A protein surface that mixes greasy and charged side chains sets a binder two tasks at once: it must cover the nonpolar patch without stranding the neighboring charges away from water or a partner. The site considered here, on an Amphi-Trp domain-containing protein from Haloplanus, is such a surface, a largely helical face where leucines and a phenylalanine lie among arginines, a lysine and a glutamate.

Target sequence: MSIQTLSPADQKRQSALAAMPPIERTETDGELRVTHGFRGVNPEQAIRYLEALGGTKVDDRTVEGAGWDARLSTRVVPVGPSYRLTEVRITWTGDPAAVESVVLRFRLKAFRAPG

The starting design is a 64-residue minibinder: PNFSIEEVERFAFGIIRAVRAIPSSAEARRYFEEQYALFQRRFPAVPDVAAELRETFEDIMRGR

Structure prediction before any mutation:
């Protein structure tokens, strides 16, 4: 079995991961900037998650943590002819290792929400 | 940092999706503990992600 492909469970896992890319990811001079959008969270919940991850709320749109900061914005996204959702966009910046960790941890928190 | 974030992500989300597909709580916990040990061994540089992964698992189990 020299080139056996992923099991069905692994194939499903791989497909699901491919469906969650960042909106933006840029690394320059040792600083990483990552933006993700979230449609299953509101801004207050997002800030609570960031605080649980070690952040300190600076204002209604900014949370700062060890080696990272996060800035939030909201966007109305049309999802049908007469149907709209609020998308919370979060841009993390900071030390690459710290940003990658907090982004993944935030995504795990957002993923376990029903839906 | 000495890790690929894409690999960490694939492993972590893969574990959680598989746990959700296992209806027996005893089986799901057995599967999780085995995979969690592998995760920690594979990615020792992200203990904070490991802690979050376990928290996510425990939340899922509490919801059953």

All structures and outcomes here are computed predictions, and none has been checked by experiment. In the starting model, binder helix 1 lies against target E100, L104, R107, L108 and F111, while helix 3 runs past target S101, R105, K109 and R112. Each round makes one substitution in the running best, which at first is the starting design.

Q: Binder E52, in helix 3, rests against target R105, L108 and K109 and forms a salt bridge with K109. How does E52Y fare?

A: It scores far below the starting design and is dropped. The variant cannot be placed reliably on the target, so its contacts are unknown. A bulky ring may fit poorly here, and the loss of negative charge may add to the cost.

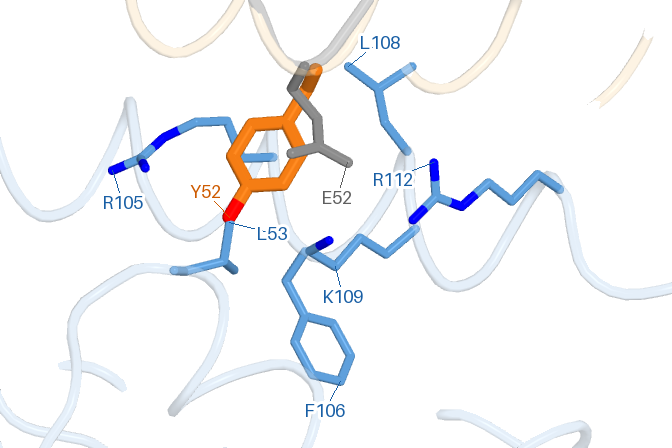
E52Y, with the old side chain in gray, the new one in orange and target residues, including R105, L108 and K109, in blue. The close-ups each come from a single predicted structure, whose polar contacts are dashed; a bond that most other predictions lack is treated as absent in the text.

Q: Binder A18, in helix 1, only grazes target R13. What does A18D do?

A: The score is about the same, and the substitution is not kept. The binder shifts its position, and D18 finds no lasting partner. Apparently a nearby arginine is not enough to secure a salt bridge.

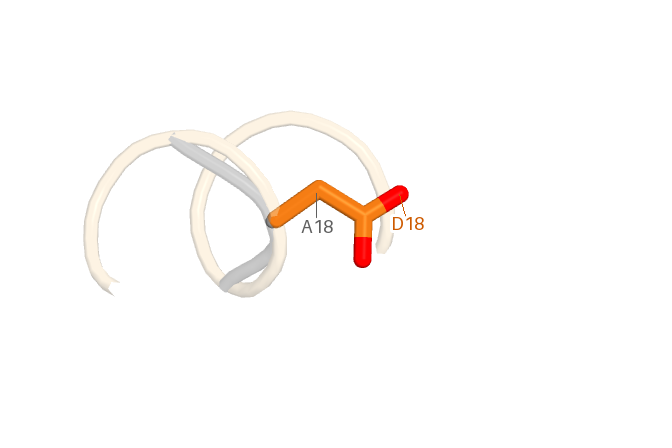
A18D, with the old binder overlaid on the new pose and no target residue near enough to draw.

Q: Binder D48, in helix 3, hydrogen-bonds to target S101 and lies against target R105 in a salt bridge. What follows from D48F?

A: The modelled interface deteriorates sharply, so D48 stays. No dependable bound arrangement emerges. Phenylalanine can supply neither the hydrogen bond nor the charge pair, and is probably a poor match for this polar spot.

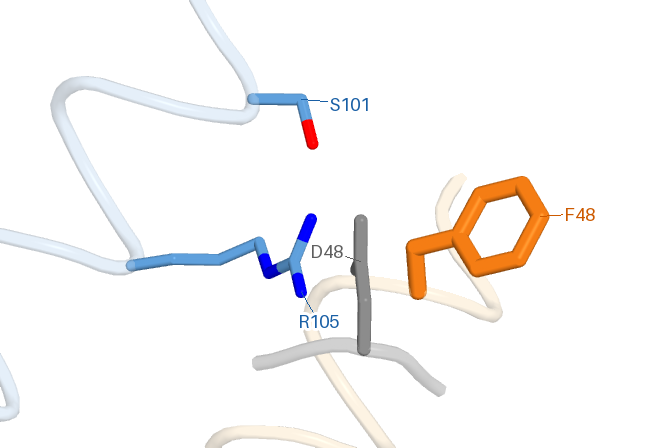
D48F beside target S101 and R105.

Q: Leucine is smaller than tyrosine and wholly nonpolar. What happens when E52L replaces the binder glutamate that touches target R105 and L108 and pairs with K109?

A: This variant is far inferior by the score and is set aside. It has no trustworthy placement from which to read contacts. The starting design may depend on the glutamate's charge or shape, which leucine does not replace despite the nearby target L108.

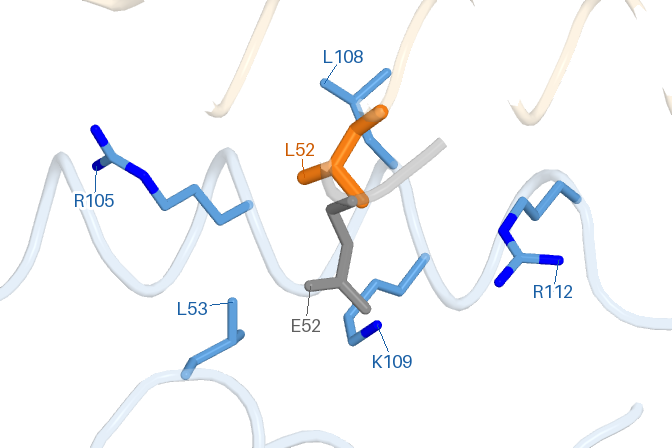
E52L among target L53, R105, L108, K109 and R112.

Q: Binder F13, in helix 1, nestles against target L104, R107, L108 and F111. How does F13I compare?

A: The substitution is expected to hurt, and F13 is retained. The prediction leaves the binder's position uncertain. Isoleucine is also hydrophobic, but its shorter, branched side chain probably cannot span the patch that the flat ring covers.

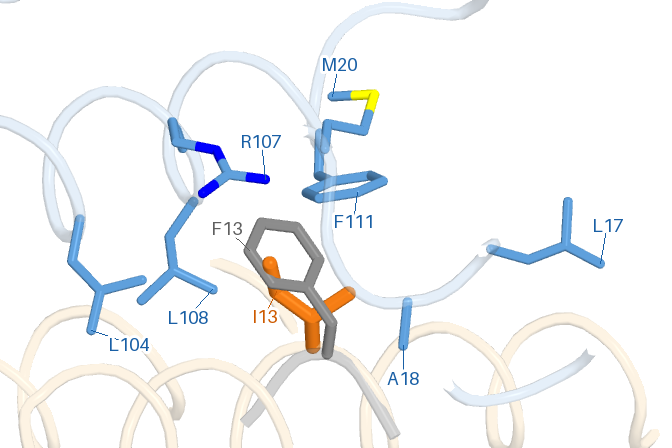
F13I with surrounding target residues, including L104, R107, L108 and F111.

Q: Binder P1 sits in a loop at the start of the chain and has no regular contact with the target. What is the effect of P1K?

A: The score hardly moves, and the running best is unchanged. Although the binder settles differently, K1 also stays free of the target, which likely leaves its charge little to act on.

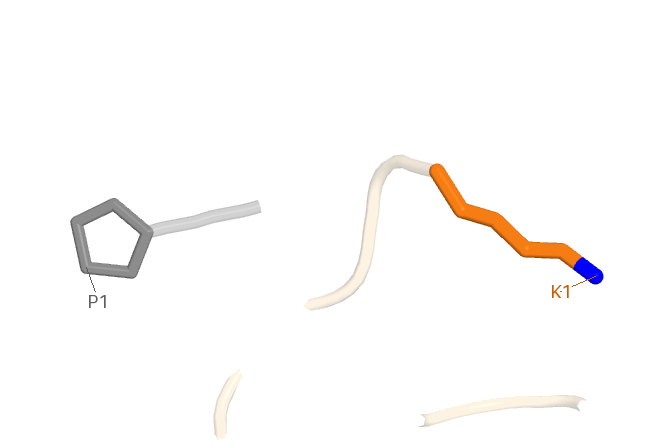
P1K, with the old binder superimposed on the new pose and no target residue within drawing range.

Q: Binder G14, in helix 1, has no consistent target partner. How does the design respond to G14E?

A: It scores about level with the running best and is not carried forward. E14 does not engage the target either. Elsewhere, binder R20 gains a hydrogen bond to the backbone of target F111, so an added contact need not raise the score.

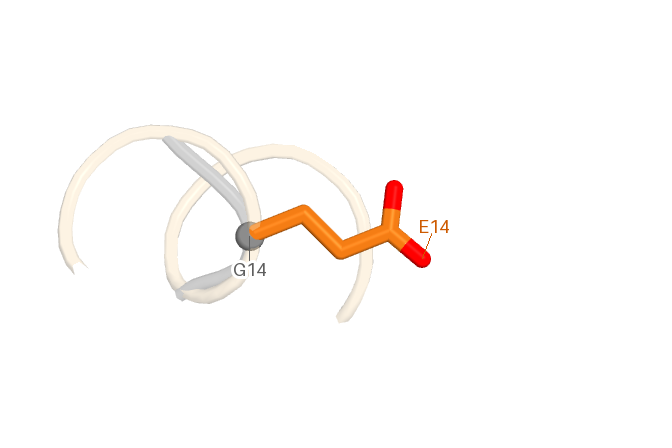
G14E, with the old binder laid over the new pose and no target residue close enough to show.

Q: Binder I16, in helix 1, leans on target F111. What comes of I16L, which exchanges it for an isomer?

A: The modelled interaction gets much stronger, and this variant becomes the running best. L16 still touches target F111. In helix 3, binder I60 now meets that ring too, and binder T56 hydrogen-bonds to the backbone of target L108. Leucine branches farther from the backbone and generally suits helices better than isoleucine, which may let both helices seat more closely.

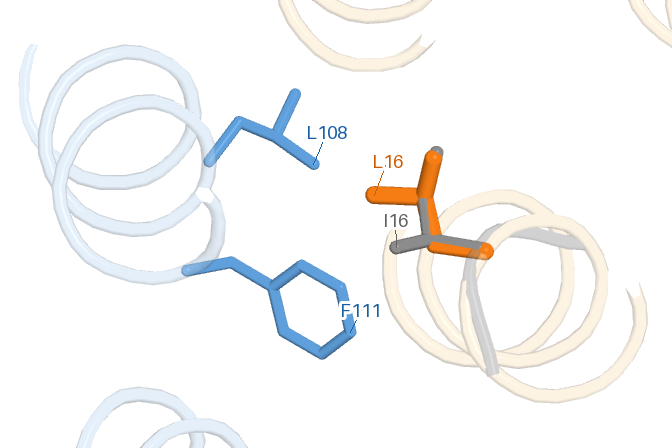
I16L near target L108 and F111, with the old binder overlaid on the new pose.

Q: Binder E6, in helix 1, makes no sustained contact with the target. What does reversing its charge with E6R do?

A: The variant scores above the running best, so R6 is carried forward with L16. R6 has no steady partner either, though binder R20 gains a hydrogen bond to the backbone of target R112. An indirect electrostatic effect is possible, but contacts at position 6 do not explain the gain.

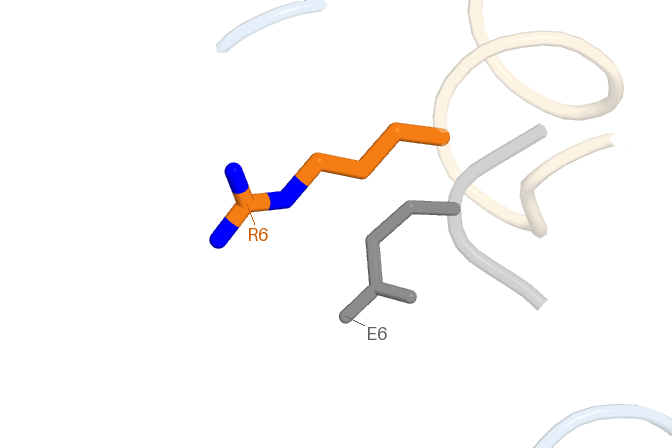
E6R, with no target residue near enough to draw.

Q: Binder I60, in helix 3, now lies against target F111. How does I60P fare?

A: The modelled interaction gets weaker, and I60 stays. P60 loses touch with the target, the binder moves, and binder R20 gives up its hydrogen bond to the backbone of target R112. Proline lacks the backbone NH that a helix uses for hydrogen bonding, so distortion of helix 3 is a likely cause.

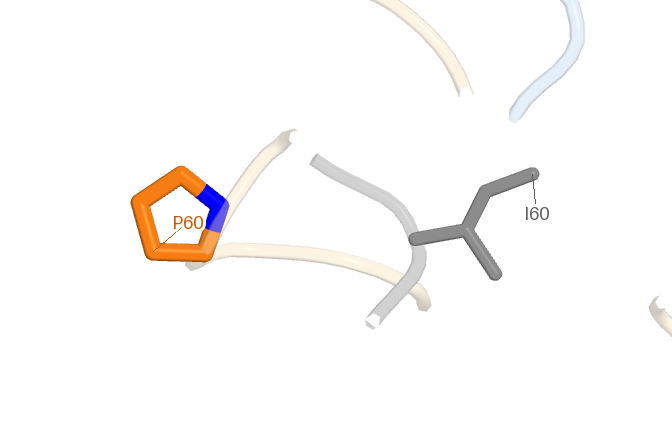
I60P, with the old binder superimposed on the new pose and no target residue in range.

Q: Binder I5, in helix 1, touches target E100 and L104 in the running best. What happens with the much larger side chain of I5W?

A: The modelled interface improves, and W5 joins R6 and L16 in the running best. The tryptophan lies against target E100 and S101, no longer against L104. Its broad ring, which tolerates partly polar surroundings, plausibly covers this end of the site better.

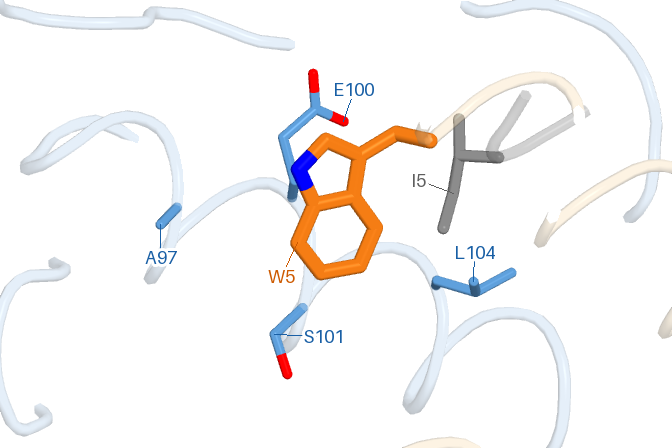
I5W beside target A97, E100, S101 and L104.

Q: Binder E52 still contacts target R105, L108 and K109, with a salt bridge to the lysine. What does E52I do in this setting?

A: It makes no real difference to the score and is not adopted. I52 meets target L53, R105 and L108, without the salt bridge. Binder A12 gains contact with target L108, while binder E9 stops packing against target R107. New nonpolar contact may offset the lost charge pair. The contrast with E52L could reflect either side-chain shape or a more tolerant running best, since both differ between these rounds.

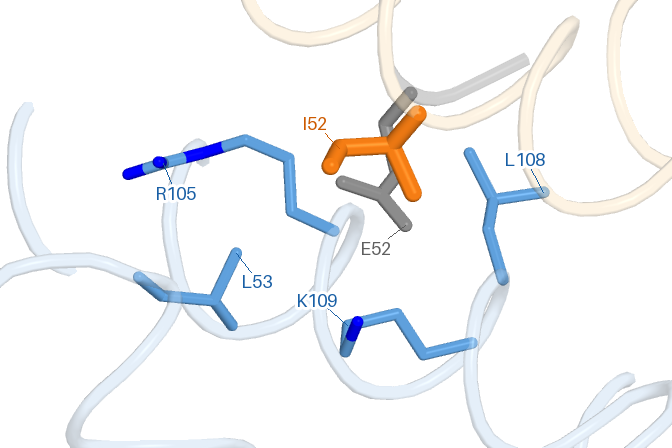
E52I among target L53, R105, L108 and K109.

Q: The substitution I60S puts a small polar residue where the binder's isoleucine meets target F111. How does it compare?

A: The two designs score about alike, and the running best stands. S60 makes no lasting target contact, so the isoleucine's packing appears dispensable. This supports the inference that proline's cost comes from its effect on the backbone.

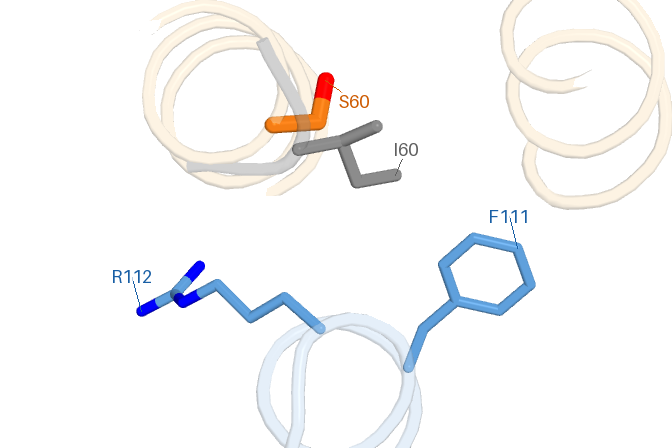
I60S with target F111 and R112.

Q: Binder Q40 lies in helix 2, without a regular target contact. What is the effect of Q40A?

A: It is expected neither to help nor to hurt, and is left out. A40 is likewise out of contact, as seems reasonable for a helix that is not part of the binding face.

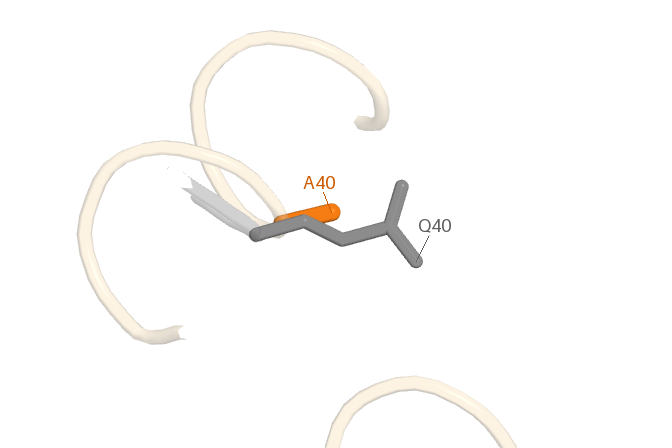
Q40A, with no target residue close enough to show.

Q: E52D keeps the charge but shortens the binder side chain that reaches target R105, L108 and K109. What results?

A: The score holds about steady, and E52 remains. D52 no longer reaches target L108 or K109, and instead rests on R105 and forms a salt bridge with it. With basic residues on either side, an acid here can apparently trade partners.

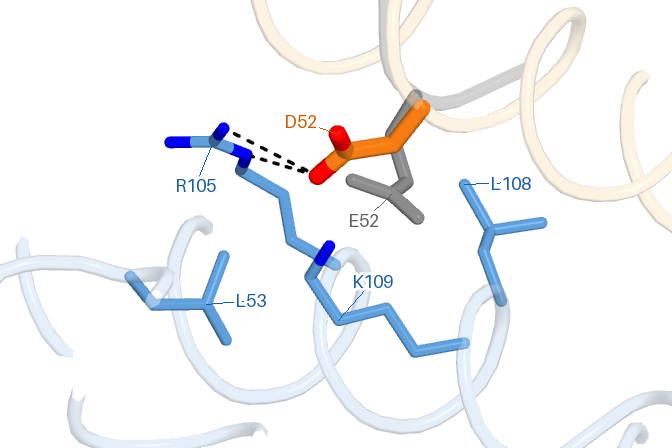
E52D alongside target L53, R105, L108 and K109.

Q: In the running best, binder R20 in helix 1 lies against target F111 and hydrogen-bonds to its backbone. How does R20M fare?

A: The modelled interaction is about as strong as before, and the substitution is not kept. M20 preserves the packing on target F111 but loses the hydrogen bond, and binder R17 leaves that ring. Binder R6 gains a salt bridge with target E100 while approaching the like charge of target R25. These gains and losses may roughly cancel.

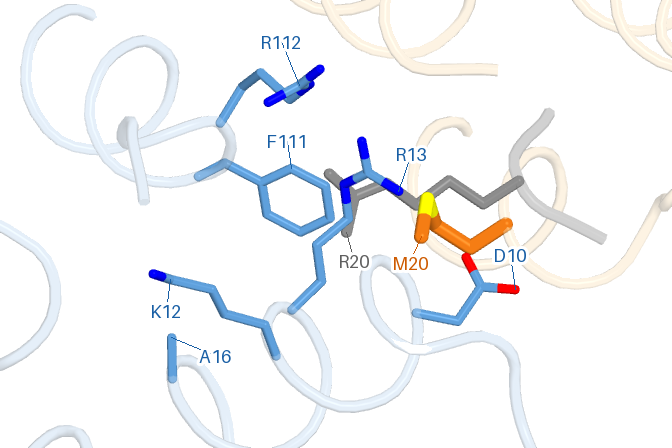
R20M with nearby target residues, including R13, F111 and R112.

Q: Binder D59, in helix 3, touches target R112 and forms a salt bridge with it. What does lengthening the acid through D59E do?

A: The variant is roughly equal by the score, so D59 stays. E59 still contacts target R112, but the salt bridge is gone, suggesting that this charge pair at the end of the site contributes little on its own.

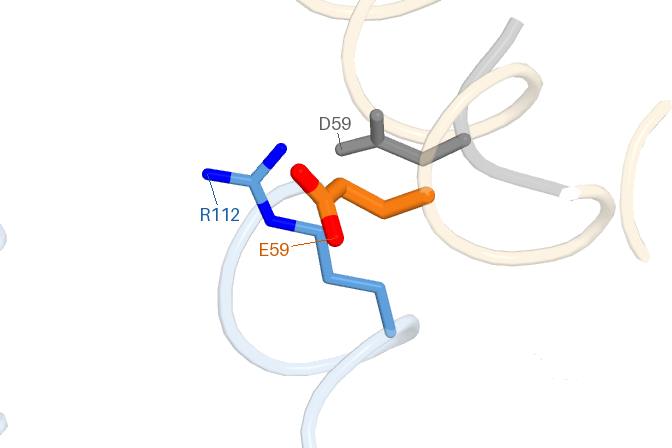
D59E beside target R112.

Q: Binder E9, in helix 1, rests on target L104 and R107 and pairs with the arginine's charge. What follows from E9Q?

A: The modelled interface is of much the same quality, and E9 is retained. Q9 keeps the contact with target L104 and hydrogen-bonds to R107. A neutral polar group of similar length seems able to stand in for the acid.

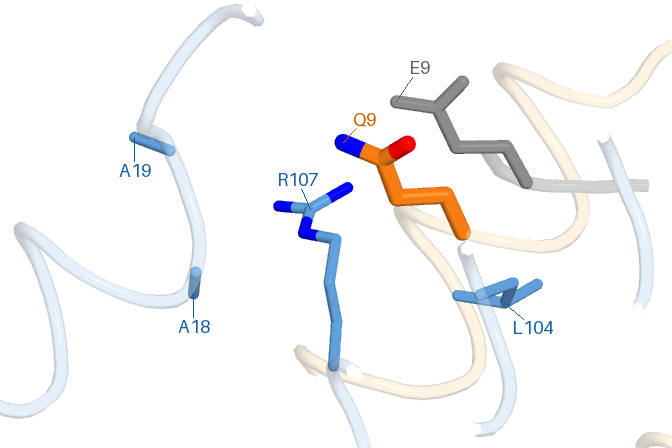
E9Q with target A18, A19, L104 and R107.

Q: Binder D48 has a hydrogen bond to target S101 and a salt bridge with target R105. How does the design respond to D48N?

A: Its score is essentially unchanged, and the substitution is not taken up. N48 keeps the hydrogen bond to target S101 and still lies against R105, without the charge pair. Set beside D48F, this suggests that small size and hydrogen bonding matter more than charge, although the two substitutions are tested in different backgrounds.

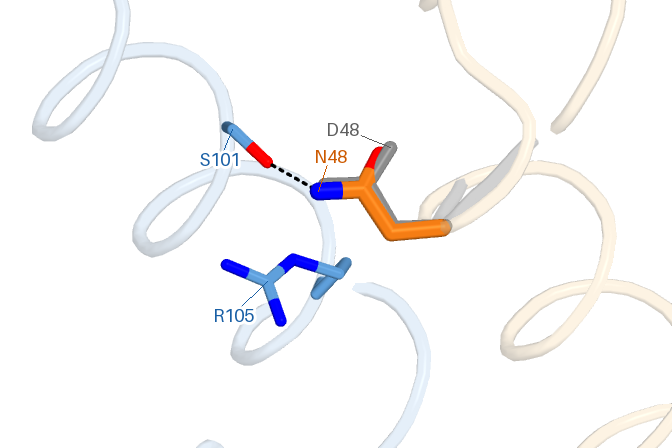
D48N next to target S101 and R105.

The best design overall carries I5W, E6R and I16L: PNFSWREVERFAFGILRAVRAIPSSAEARRYFEEQYALFQRRFPAVPDVAAELRETFEDIMRGR

It scores far above the starting design, and its interface is predicted with confidence.

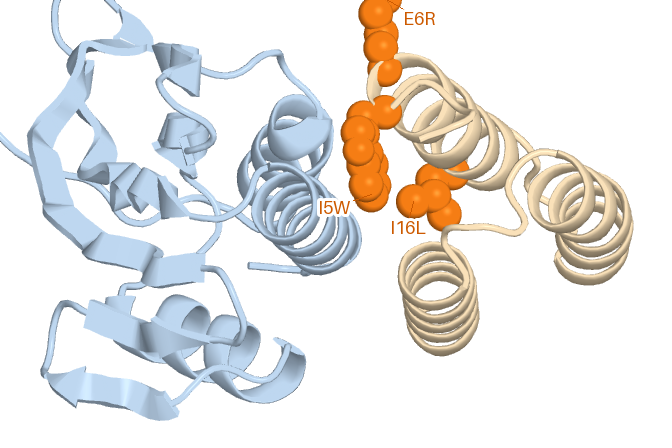
The whole final complex, with the target in pale blue, the binder in pale orange and the side chains that differ from the start as orange spheres.

For this target, the predictions favor a binder that covers target L104, L108 and F111 with nonpolar side chains of suitable shape. On binder helix 1, that means phenylalanine at position 13 and leucine at 16, with tryptophan at 5 extending the cover to target E100 and S101. Isoleucine is inferior by the score at each of these positions. Arginine at binder position 6 is also favored, though the reason is unclear.

Around this center, the predictions favor side chains compatible with the target's basic rim. Binder position 48 suits a small hydrogen-bonding residue, aspartate or asparagine, and position 9 accepts glutamate or glutamine. Glutamate serves at binder position 52 throughout, with aspartate and isoleucine scoring similarly in the improved design. There, the salt bridges from binder positions 9, 48, 52 and 59 each appear dispensable, but removing them together is untested. Binder position 20 also tolerates methionine, and position 60 serine.

The choices to avoid, by these predictions, are phenylalanine at binder position 48 and tyrosine or leucine at 52, at least in the starting background, along with isoleucine in place of the ring at 13 and proline within the helix at 60.